Client: The target is a Cip1-like core domain-containing protein from Bacteroidota.

Target sequence: MRLGFKIQDLKFKILFCLIVQLFISSCKSDGDLVFHDSFEFYDIGTAPLGPWSTAGNGLVKVDTTKSHSGKQSVYFESGEGFANRAFLRLEGTPLFPFMYNRITGSFYIWLEEASPDGIHWTMVQGTGPVRDQDYSSEVRYGGQHNKKLMANYDTQRKKSDCWQHSATGIPEKEWVKIGWQFDGNNQLMKFWLNDELIEDLTVIGKGQGCVSDDLDEKWVFPVFEELMIGWVDYQTGGGTRRFWIDDVMFYQ

Starting minibinder: MLSREQRFAEWMAANELIEKVDQLEDDEPSLEAAEKLFRKVGPESQRQFRRYLERYRPDILDRFR

In silico complex, binder last:
């Protein structure tokens, strides 16, 4: 049995009849909490390597400068370009495969400053092989134009790169709750800021366009084998991103 | 030294123990049961659990050596 719950999060109780009515109006249930890392019990100054590994050459360390809950969180420095990305990574058992090939999660982020205009960036991505195909696909939430959010689909040049832009920017210099769902069996993904659904980041089967001429290209989600949370700037010139993440949660 | 899978298992064991202690009655039989569980988990789990006690339950820390 997995017990990733922390004390400060454990006493939440909901009576089904009445609370379900209120819950439906303000926040759709994401299921039961099945993973929570508050980063409170790791050594300070090192990567939080319990369930996690890191990806990229960027900095990832447990830090006490800021936290959403408790006394510590994970500090990141993401440099310029793909190699200098800074991610926490989950792969393999016991989390993968997620039930129904669906990843529903949230975390809190305190972002000093989002990447400047013209830089494409990713904050959350899920990757895996495409069923019965010889390639992998990847779905992401990140941003590009004037710090506004974006959803992406990528097959590493096996098909086309695709996108869906939002009019919504990512908050800076305050704690914000990032919520997201990758529903791999239904080709559906959703995004929340502070528990509010961002409607123009809901993708159902396809987005707004692709690099290829095939404007009808469907997003074929993978059987997820990897999830990463952090930051990558794909281009150079944007400097270093500095941010803190706390309270990573998954629901089933 | 630990593999990723071992680190994950130790992290889960620590959180399971934390959850059980958080839900236990503060009577002697309950604390003795928790001590037995503590001695069955690995050293990384024990270290994480003791950090929990230092922060949230210093009153019982000395029972978990």
């Amino acid at each position: 049995m997995r017990l990733g719950f922390k004390i400060q999060d454990l006493k939440f109780k909901i009576l089904f009849c009445l609370i379900v009515q209120l819950f439906i109006s303000s926040c759709k249930s994401d299921g039961d909490l099945v993973f929570h890392d508050s980063f409170e019990f790791y050594d300070i100054g090192t990567a939080p390597l319990g369930p996690w590994s890191t990806a990229g050459n960027g900095l990832v360390k447990v830090d006490t400068t800021k936290s959403h809950s408790g006394k510590q969180s994970v500090y990141f420095e993401s440099g310029e370009g793909f190699a200098n990305r800074a991610f926490l990574r989950l792969e393999g058992t016991p989390l993968f495969p997620f039930m129904y090939n669906r990843i529903t999660g949230s975390f809190y982020i305190w972002l000093e400053e989002a990447s400047p205009d013209g830089i494409h960036w990713t904050m959350v991505q899920g990757t895996g092989p495409v069923r019965d195909q010889d390639y992998s696909s990847e779905v992401r939430y990140g941003g590009q134009h004037n710090k506004k959010l974006m959803a992406n689909y990528d097959t590493q040049r096996k098909k086309s790169d695709c996108w869906q832009h939002s009019a919504t920017g990512i908050p800076e210099k305050e704690w914000v709750k990032i919520g997201w769902q990758f529903d791999g069996n239904n080709q559906l993904m959703k995004f929340w800021l502070n528990d509010e659904l961002i409607e123009d980041l809901t993708v159902i089967g396809k987005g707004q366009g692709c690099v290829s001429d095939d404007l009808d290209e469907k997003w074929v989600f993978p059987v997820f084998e990897e999830l990463m949370i952090g930051w990558v700037d794909y281009q150079t010139g944007g400097g270093t991103r500095r941010f803190w993440i706390d309270d990573v949660m998954f629901y089933q | 030294m630990l593999s990723r899978e071992q680190r994950f298992a130790e992290w889960m064991a620590a959180n399971e123990l934390i959850e059980k202690v958080d839900q236990l009655e503060d009577d002697e039989p309950s604390l003795e049961a928790a001590e037995k569980l503590f001695r069955k988990v690995g050293p990384e789990s024990q270290r994480q659990f003791r950090r929990y006690l230092e922060r949230y339950r210093p009153d019982i820390l000395d029972r978990f050596r």

Consultant: All the structures and binding outcomes here are computed, and none has been measured.

Client: Binder R4, in helix 1, hydrogen-bonds to the backbone of target E91 and T93 and lies against E91. I'm worried R4E might wreck binding. Should I be?

Consultant: Yes, binding is predicted to worsen, and the mutant has no reliable placement. Glutamate cannot donate those hydrogen bonds, and target E91 probably repels it.

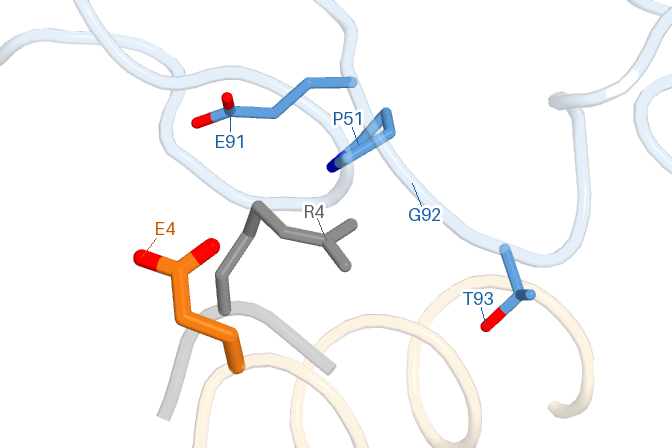
R4E overlaid on the earlier pose near target E91 and T93, with the old side chain gray, the new one orange and target residues blue. Here and below, any dashes link polar atoms that lie close in one sampled model; the text goes by what most predictions agree on, which may be fewer bonds.

Client: Would R7M with E16D make the binder better? R7 rests on target L49 and G50 and bonds to the backbone of L49 and W52. E16 has no lasting contact.

Consultant: Probably not; it looks worse, with an uncertain pose. Methionine's inability to replace arginine's hydrogen bonds is the likelier cause, though the two mutations aren't separated.

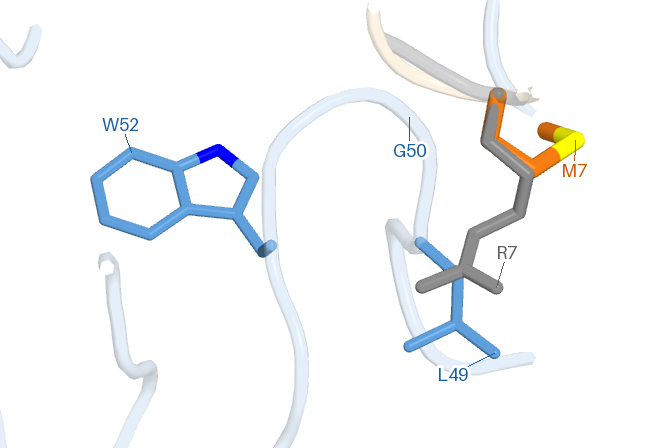
R7M overlaid on the earlier pose beside target L49, G50 and W52.

Client: Which direction does binding move with F8H and W11L?

Consultant: F8 sits against target P51, P94 and L95. W11 covers target F35, H36, D37, Y42, G50 and P51, and hydrogen-bonds to Y42. Predicted binding moves downward, and no dependable pose emerges. Shrinking both aromatics probably leaves this largely nonpolar patch poorly covered.

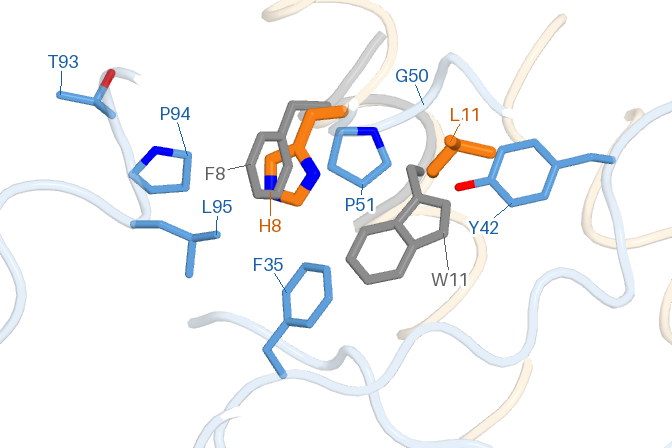
F8H and W11L overlaid on the earlier pose near target F35, Y42, P51 and P94.

Client: Predict the outcome of F8G alone, removing the ring that meets target P51, P94 and L95.

Consultant: Complex formation is predicted to be disfavoured, with no clear docking position. Glycine offers the prolines no side chain and may also loosen helix 1.

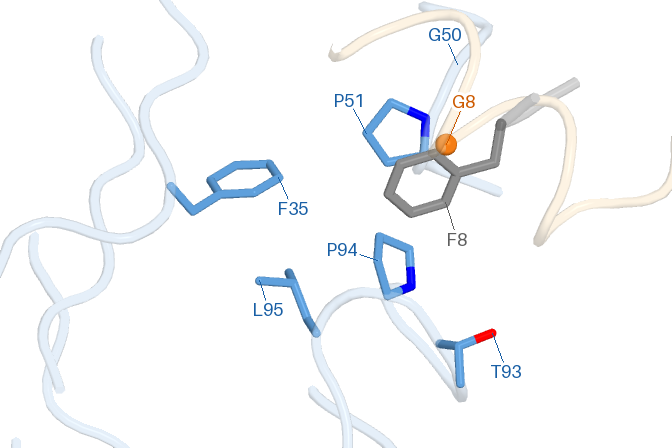
F8G near target P51, P94 and L95.

Client: Should I worry about F8A, E19R and Y56H together? F8 meets that proline patch, E19 grazes target L3, and Y56, in helix 3, leans on target F41.

Consultant: Yes, weaker binding is expected, and the placement is unreliable. Alanine suits helices, so losing the ring may matter in itself, but the other mutations could contribute.

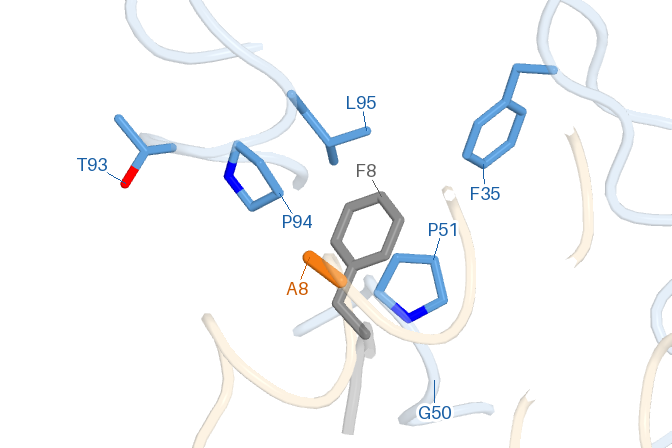
F8A near target F35, P51 and P94.

Client: Would N15T, E19L and D22Y improve things? N15 and E19 only brush target L3, and D22 brushes target I7, L10 and K11.

Consultant: Probably not; the prediction is worse and settles on no trustworthy pose. Such faint contacts don't explain the loss.

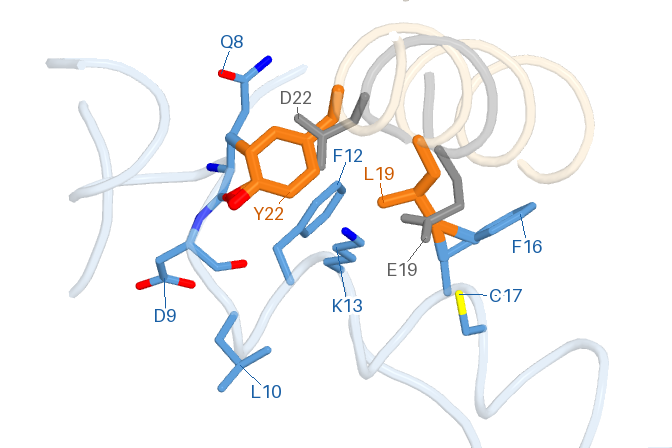
E19L and D22Y with target L10, F12, K13 and F16.

Client: Which way does binding go with R7N, replacing the arginine that bonds to the backbone of target L49 and W52?

Consultant: Downward in the prediction, without a convincing pose. Asparagine can donate hydrogen bonds but is probably too short here. Taken with methionine, this suggests the site needs both reach and donors.

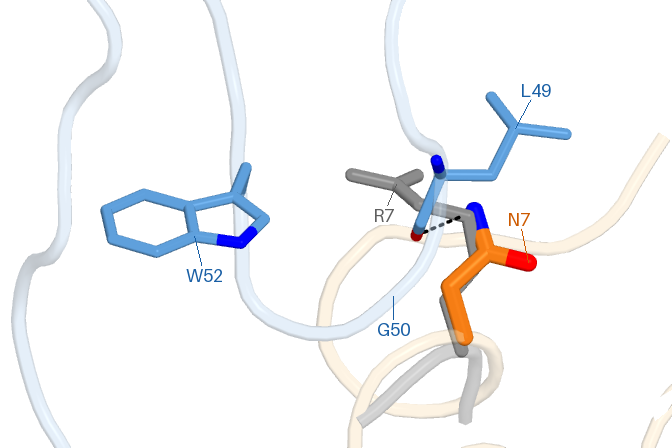
R7N beside target L49, G50 and W52.

Client: Predict the outcome of R51N with Y56Q. Both original residues rest against target F41.

Consultant: Complex formation is predicted to be favoured, making this the best design so far. N51 still touches F41 and adds hydrogen bonds to its backbone and to target D43, while Q56 hardly reaches F41. The binder shifts, and its R55 loses a salt bridge to target E40 and contact with K71. The short amide's new bonds may outweigh that, though neither mutation is isolated.

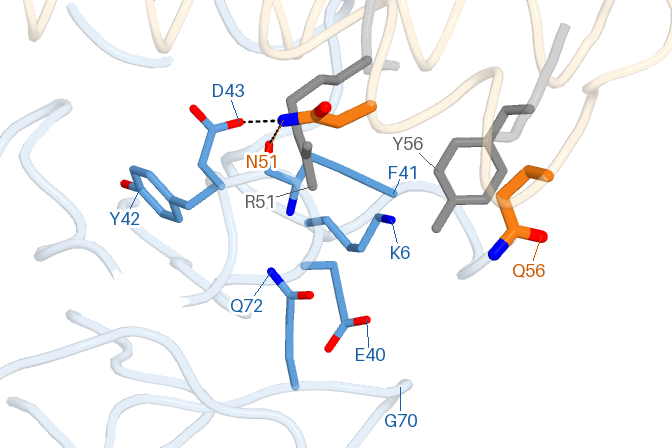
R51N and Y56Q near target E40, F41 and D43.

Client: With those carried forward, Q48 only skims target F41 and Y42. Could Q48F wreck binding?

Consultant: No, it should enhance it, and this becomes the best design so far. F48 nestles against target F41, Y42 and G50, plausibly filling an aromatic corner that glutamine left open. As the pose adjusts, binder W11 and N15 gain contact with F41, and N15 with target F5. W11 stops pressing on Y42, and binder Y52 eases off F41.

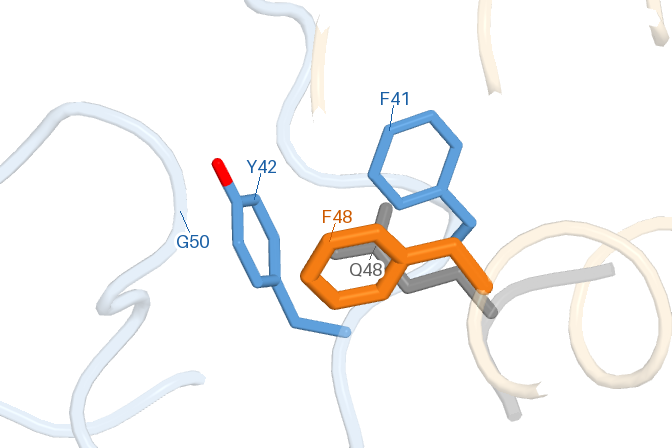
Q48F beside target F41, Y42 and G50.

Client: Would adding R4Q, E16R and R55H help? R4 holds the backbone of target E91 and T93, E16 has no stable partner, and R55 bonds to target Q72 and the E40 backbone.

Consultant: Probably not; it looks far worse. In a shifted pose, Q4 bonds to the backbone of target P51 and R89 and touches P51 and W52. R16 finds no partner, and H55 meets target K71, keeping the Q72 bond but not the E40 one. Binder N15 leaves target F5. Losing both arginines' backbone bonds may be the cost.

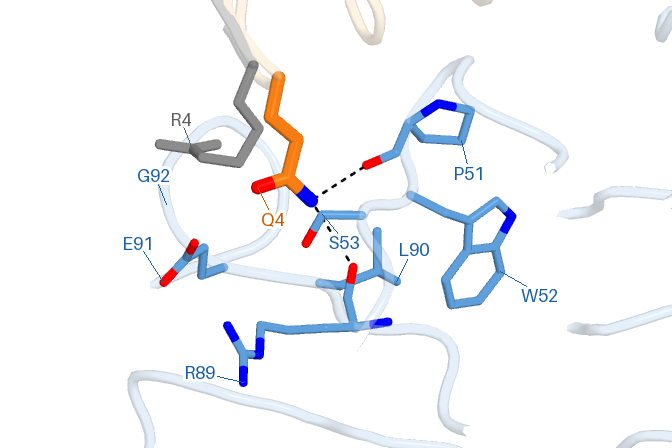
R4Q among target P51, W52, R89 and E91.

Client: Which direction does binding move if R4Q and R55H come with Y52W instead? The same arginine bonds are at stake, and Y52 lightly touches target R2 and F41.

Consultant: Downward, by the prediction. The pose moves and Q4 again turns to target P51, W52 and R89. Binder W52 only grazes F41, and H55 touches K71 without hydrogen bonds. The larger ring apparently gains too little to offset the lost bonds.

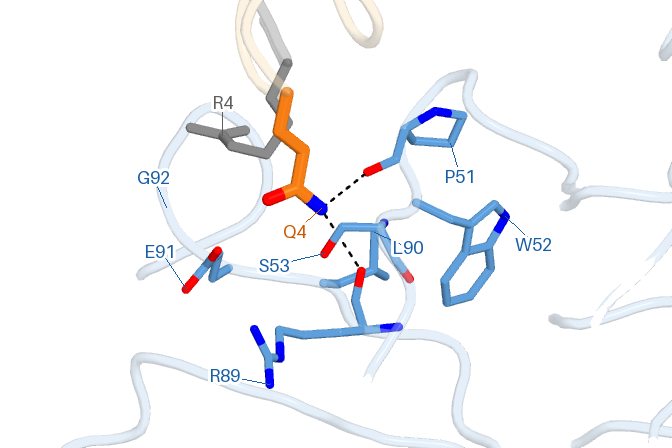
R4Q near target P51, W52 and R89.

Client: Predict the outcome of R4E, W11H and N51E.

Consultant: R4 grips the backbone of target E91 and T93. W11 spans target F35 to D37, F41, G50 and P51, bonding to D37 and Y42. N51 bonds to target F41 and D43. Complex formation is predicted to be strongly disfavoured, with no credible pose. Glutamates facing E91 and D43 probably meet repulsion, and histidine covers less than tryptophan.

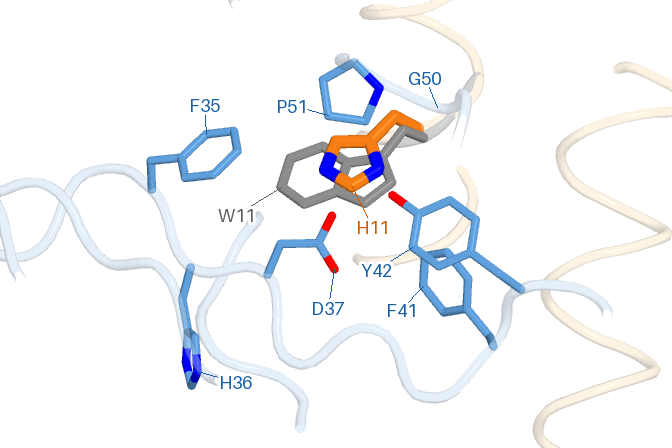
W11H overlaid on the earlier pose near target F35, D37, Y42 and P51.

Client: I'm worried about R4G, R7Y and A13L. R4 bonds to the backbone of target E91 and T93, and R7 to that of L49, G50 and W52. A13 makes no steady contact. Should I be?

Consultant: Yes, binding is predicted to fall sharply, and the docking is uncertain. Neither glycine nor tyrosine seems likely to reproduce arginine's fan of hydrogen bonds.

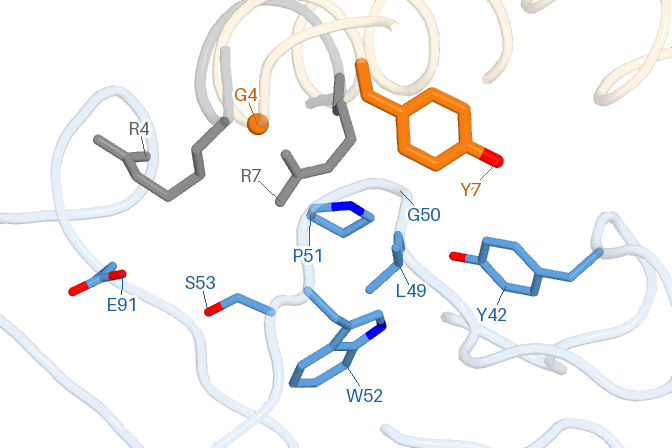
R7Y and R4G near target L49, G50, W52 and E91.

Client: Would R55H alone make the binder better? R55 bonds to target Q72 and the E40 backbone.

Consultant: Probably not; it looks worse. H55 lies against target K71 but makes neither bond, perhaps falling short in this setting. The pose shifts, returning binder Y52 to target F41 and taking N15 off F5.

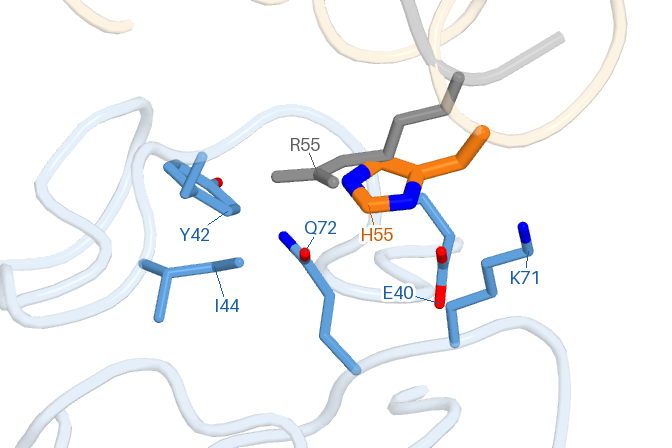
R55H near target E40, K71 and Q72.

Client: Where does binding go with W11L, E16I and N51M? W11 fills the patch around target F35 and P51, E16 has no regular contact, and N51 bonds to target F41 and D43.

Consultant: Steeply downward in the prediction, leaving no reliable pose. Leucine and methionine cannot supply the hydrogen bonds of W11 and N51, which may explain it, although the blame can't be divided.

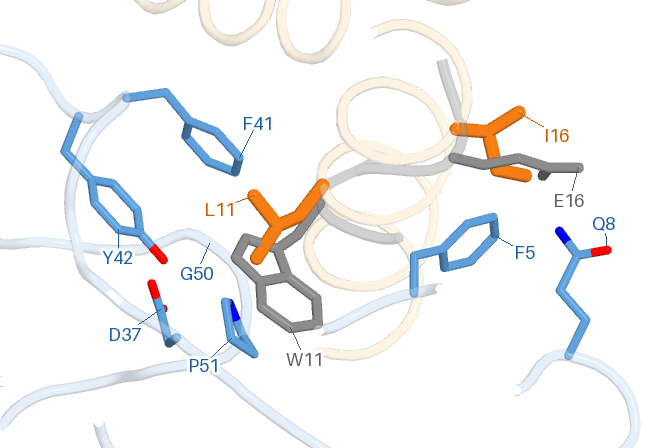
W11L and E16I overlaid on the earlier pose, with target F5, D37, F41 and Y42.

Client: Predict the outcome of M12I, where M12 rests on target P94.

Consultant: It is predicted to leave complex formation about the same, so M12 stays. I12 only brushes P94, suggesting this contact contributes little.

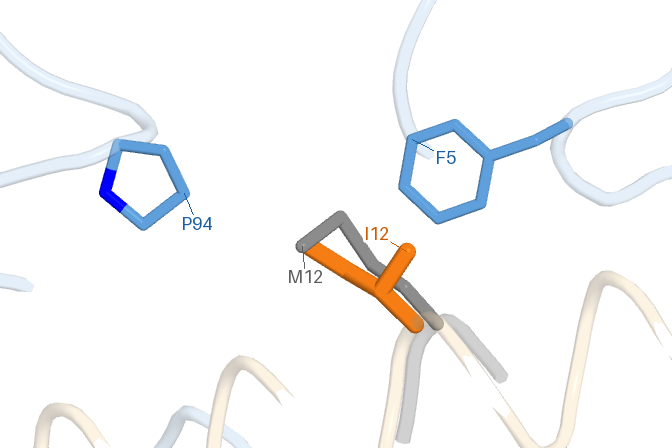
M12I near target F5 and P94.

Client: I18 sits against target F41. Might I18V wreck binding?

Consultant: No, it should enhance it, giving the best design so far. V18 keeps the F41 contact and the binder resettles: Y52 gains target F41, R55 gains K71 and Q72, and N15 loses F5. Trimming a carbon may let helix 3 sit closer.

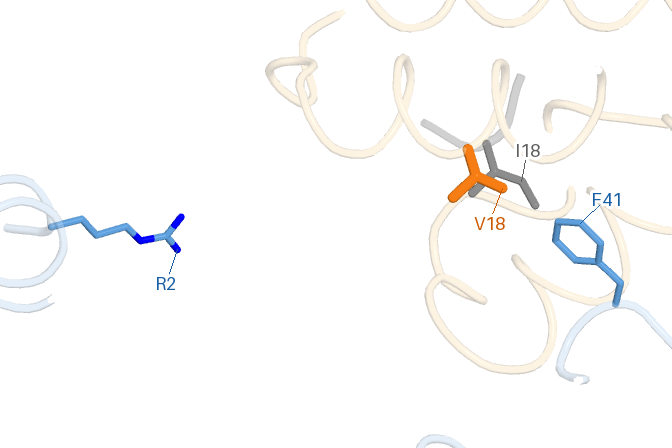
I18V beside target R2 and F41.

Client: Keeping V18, would A34L, Y52W and R55H make the binder better? A34, in helix 2, has no persistent contact, and Y52 leans on target F41. R55 touches target K71 and Q72, bonding to Q72 and the backbone of E40 and Y42.

Consultant: Probably, yes, and the mutations are kept. Binder W52 spans target E40 and F41, H55 hydrogen-bonds to E40 while touching K71 and Q72, and L34 stays clear of the target. Y52W and R55H appeared in poorer mutants earlier, so they may depend on V18, L34 or keeping R4. No single mutation can take the credit.

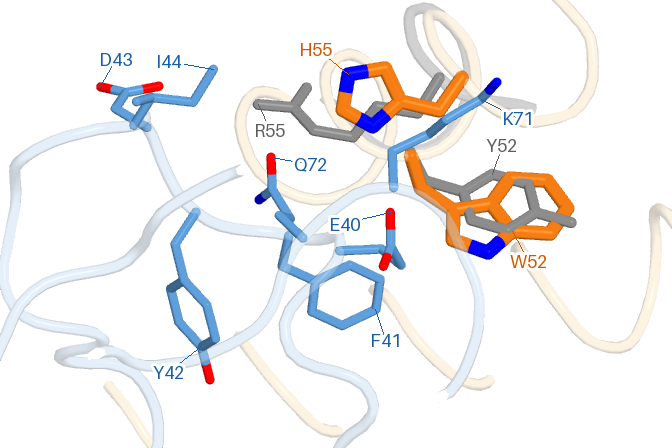
R55H and Y52W near target E40, F41, K71 and Q72.

Client: Which design comes out best overall?

Consultant: That one, carrying I18V, A34L, Q48F, R51N, Y52W, R55H and Y56Q. Its predicted binding is far better than the start's, with a confidently modelled interface.

Final sequence: MLSREQRFAEWMAANELVEKVDQLEDDEPSLEALEKLFRKVGPESQRFFRNWLEHQRPDILDRFR

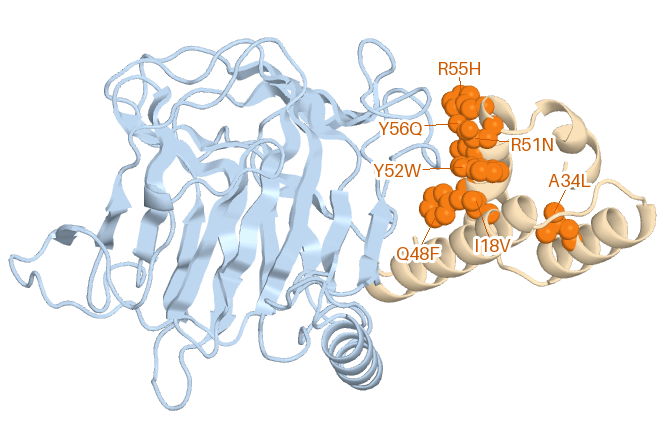
The final complex, with the target pale blue, the binder pale orange and the changed side chains as orange spheres.

Client: What does this target want from a binder?

Consultant: On helix 1, the predictions favor arginines at 4 and 7 to bond with the target's backbone, phenylalanine at 8 against its prolines, and tryptophan at 11 for broad coverage and hydrogen bonds. Position 12 tolerates isoleucine.

Around target F41, they favor a compact valine at binder position 18 and phenylalanine at 48, each supported by a single mutation. Asparagine at 51 joins R47 in engaging target D43, though its support comes from combined mutations. Tryptophan at 52 and histidine at 55 are favored only in the final combination.

The predictions argue against shrinking the aromatics at 8 and 11, removing the hydrogen-bond donors at 4, 7 and 51, or placing acidic side chains opposite target E91 and D43.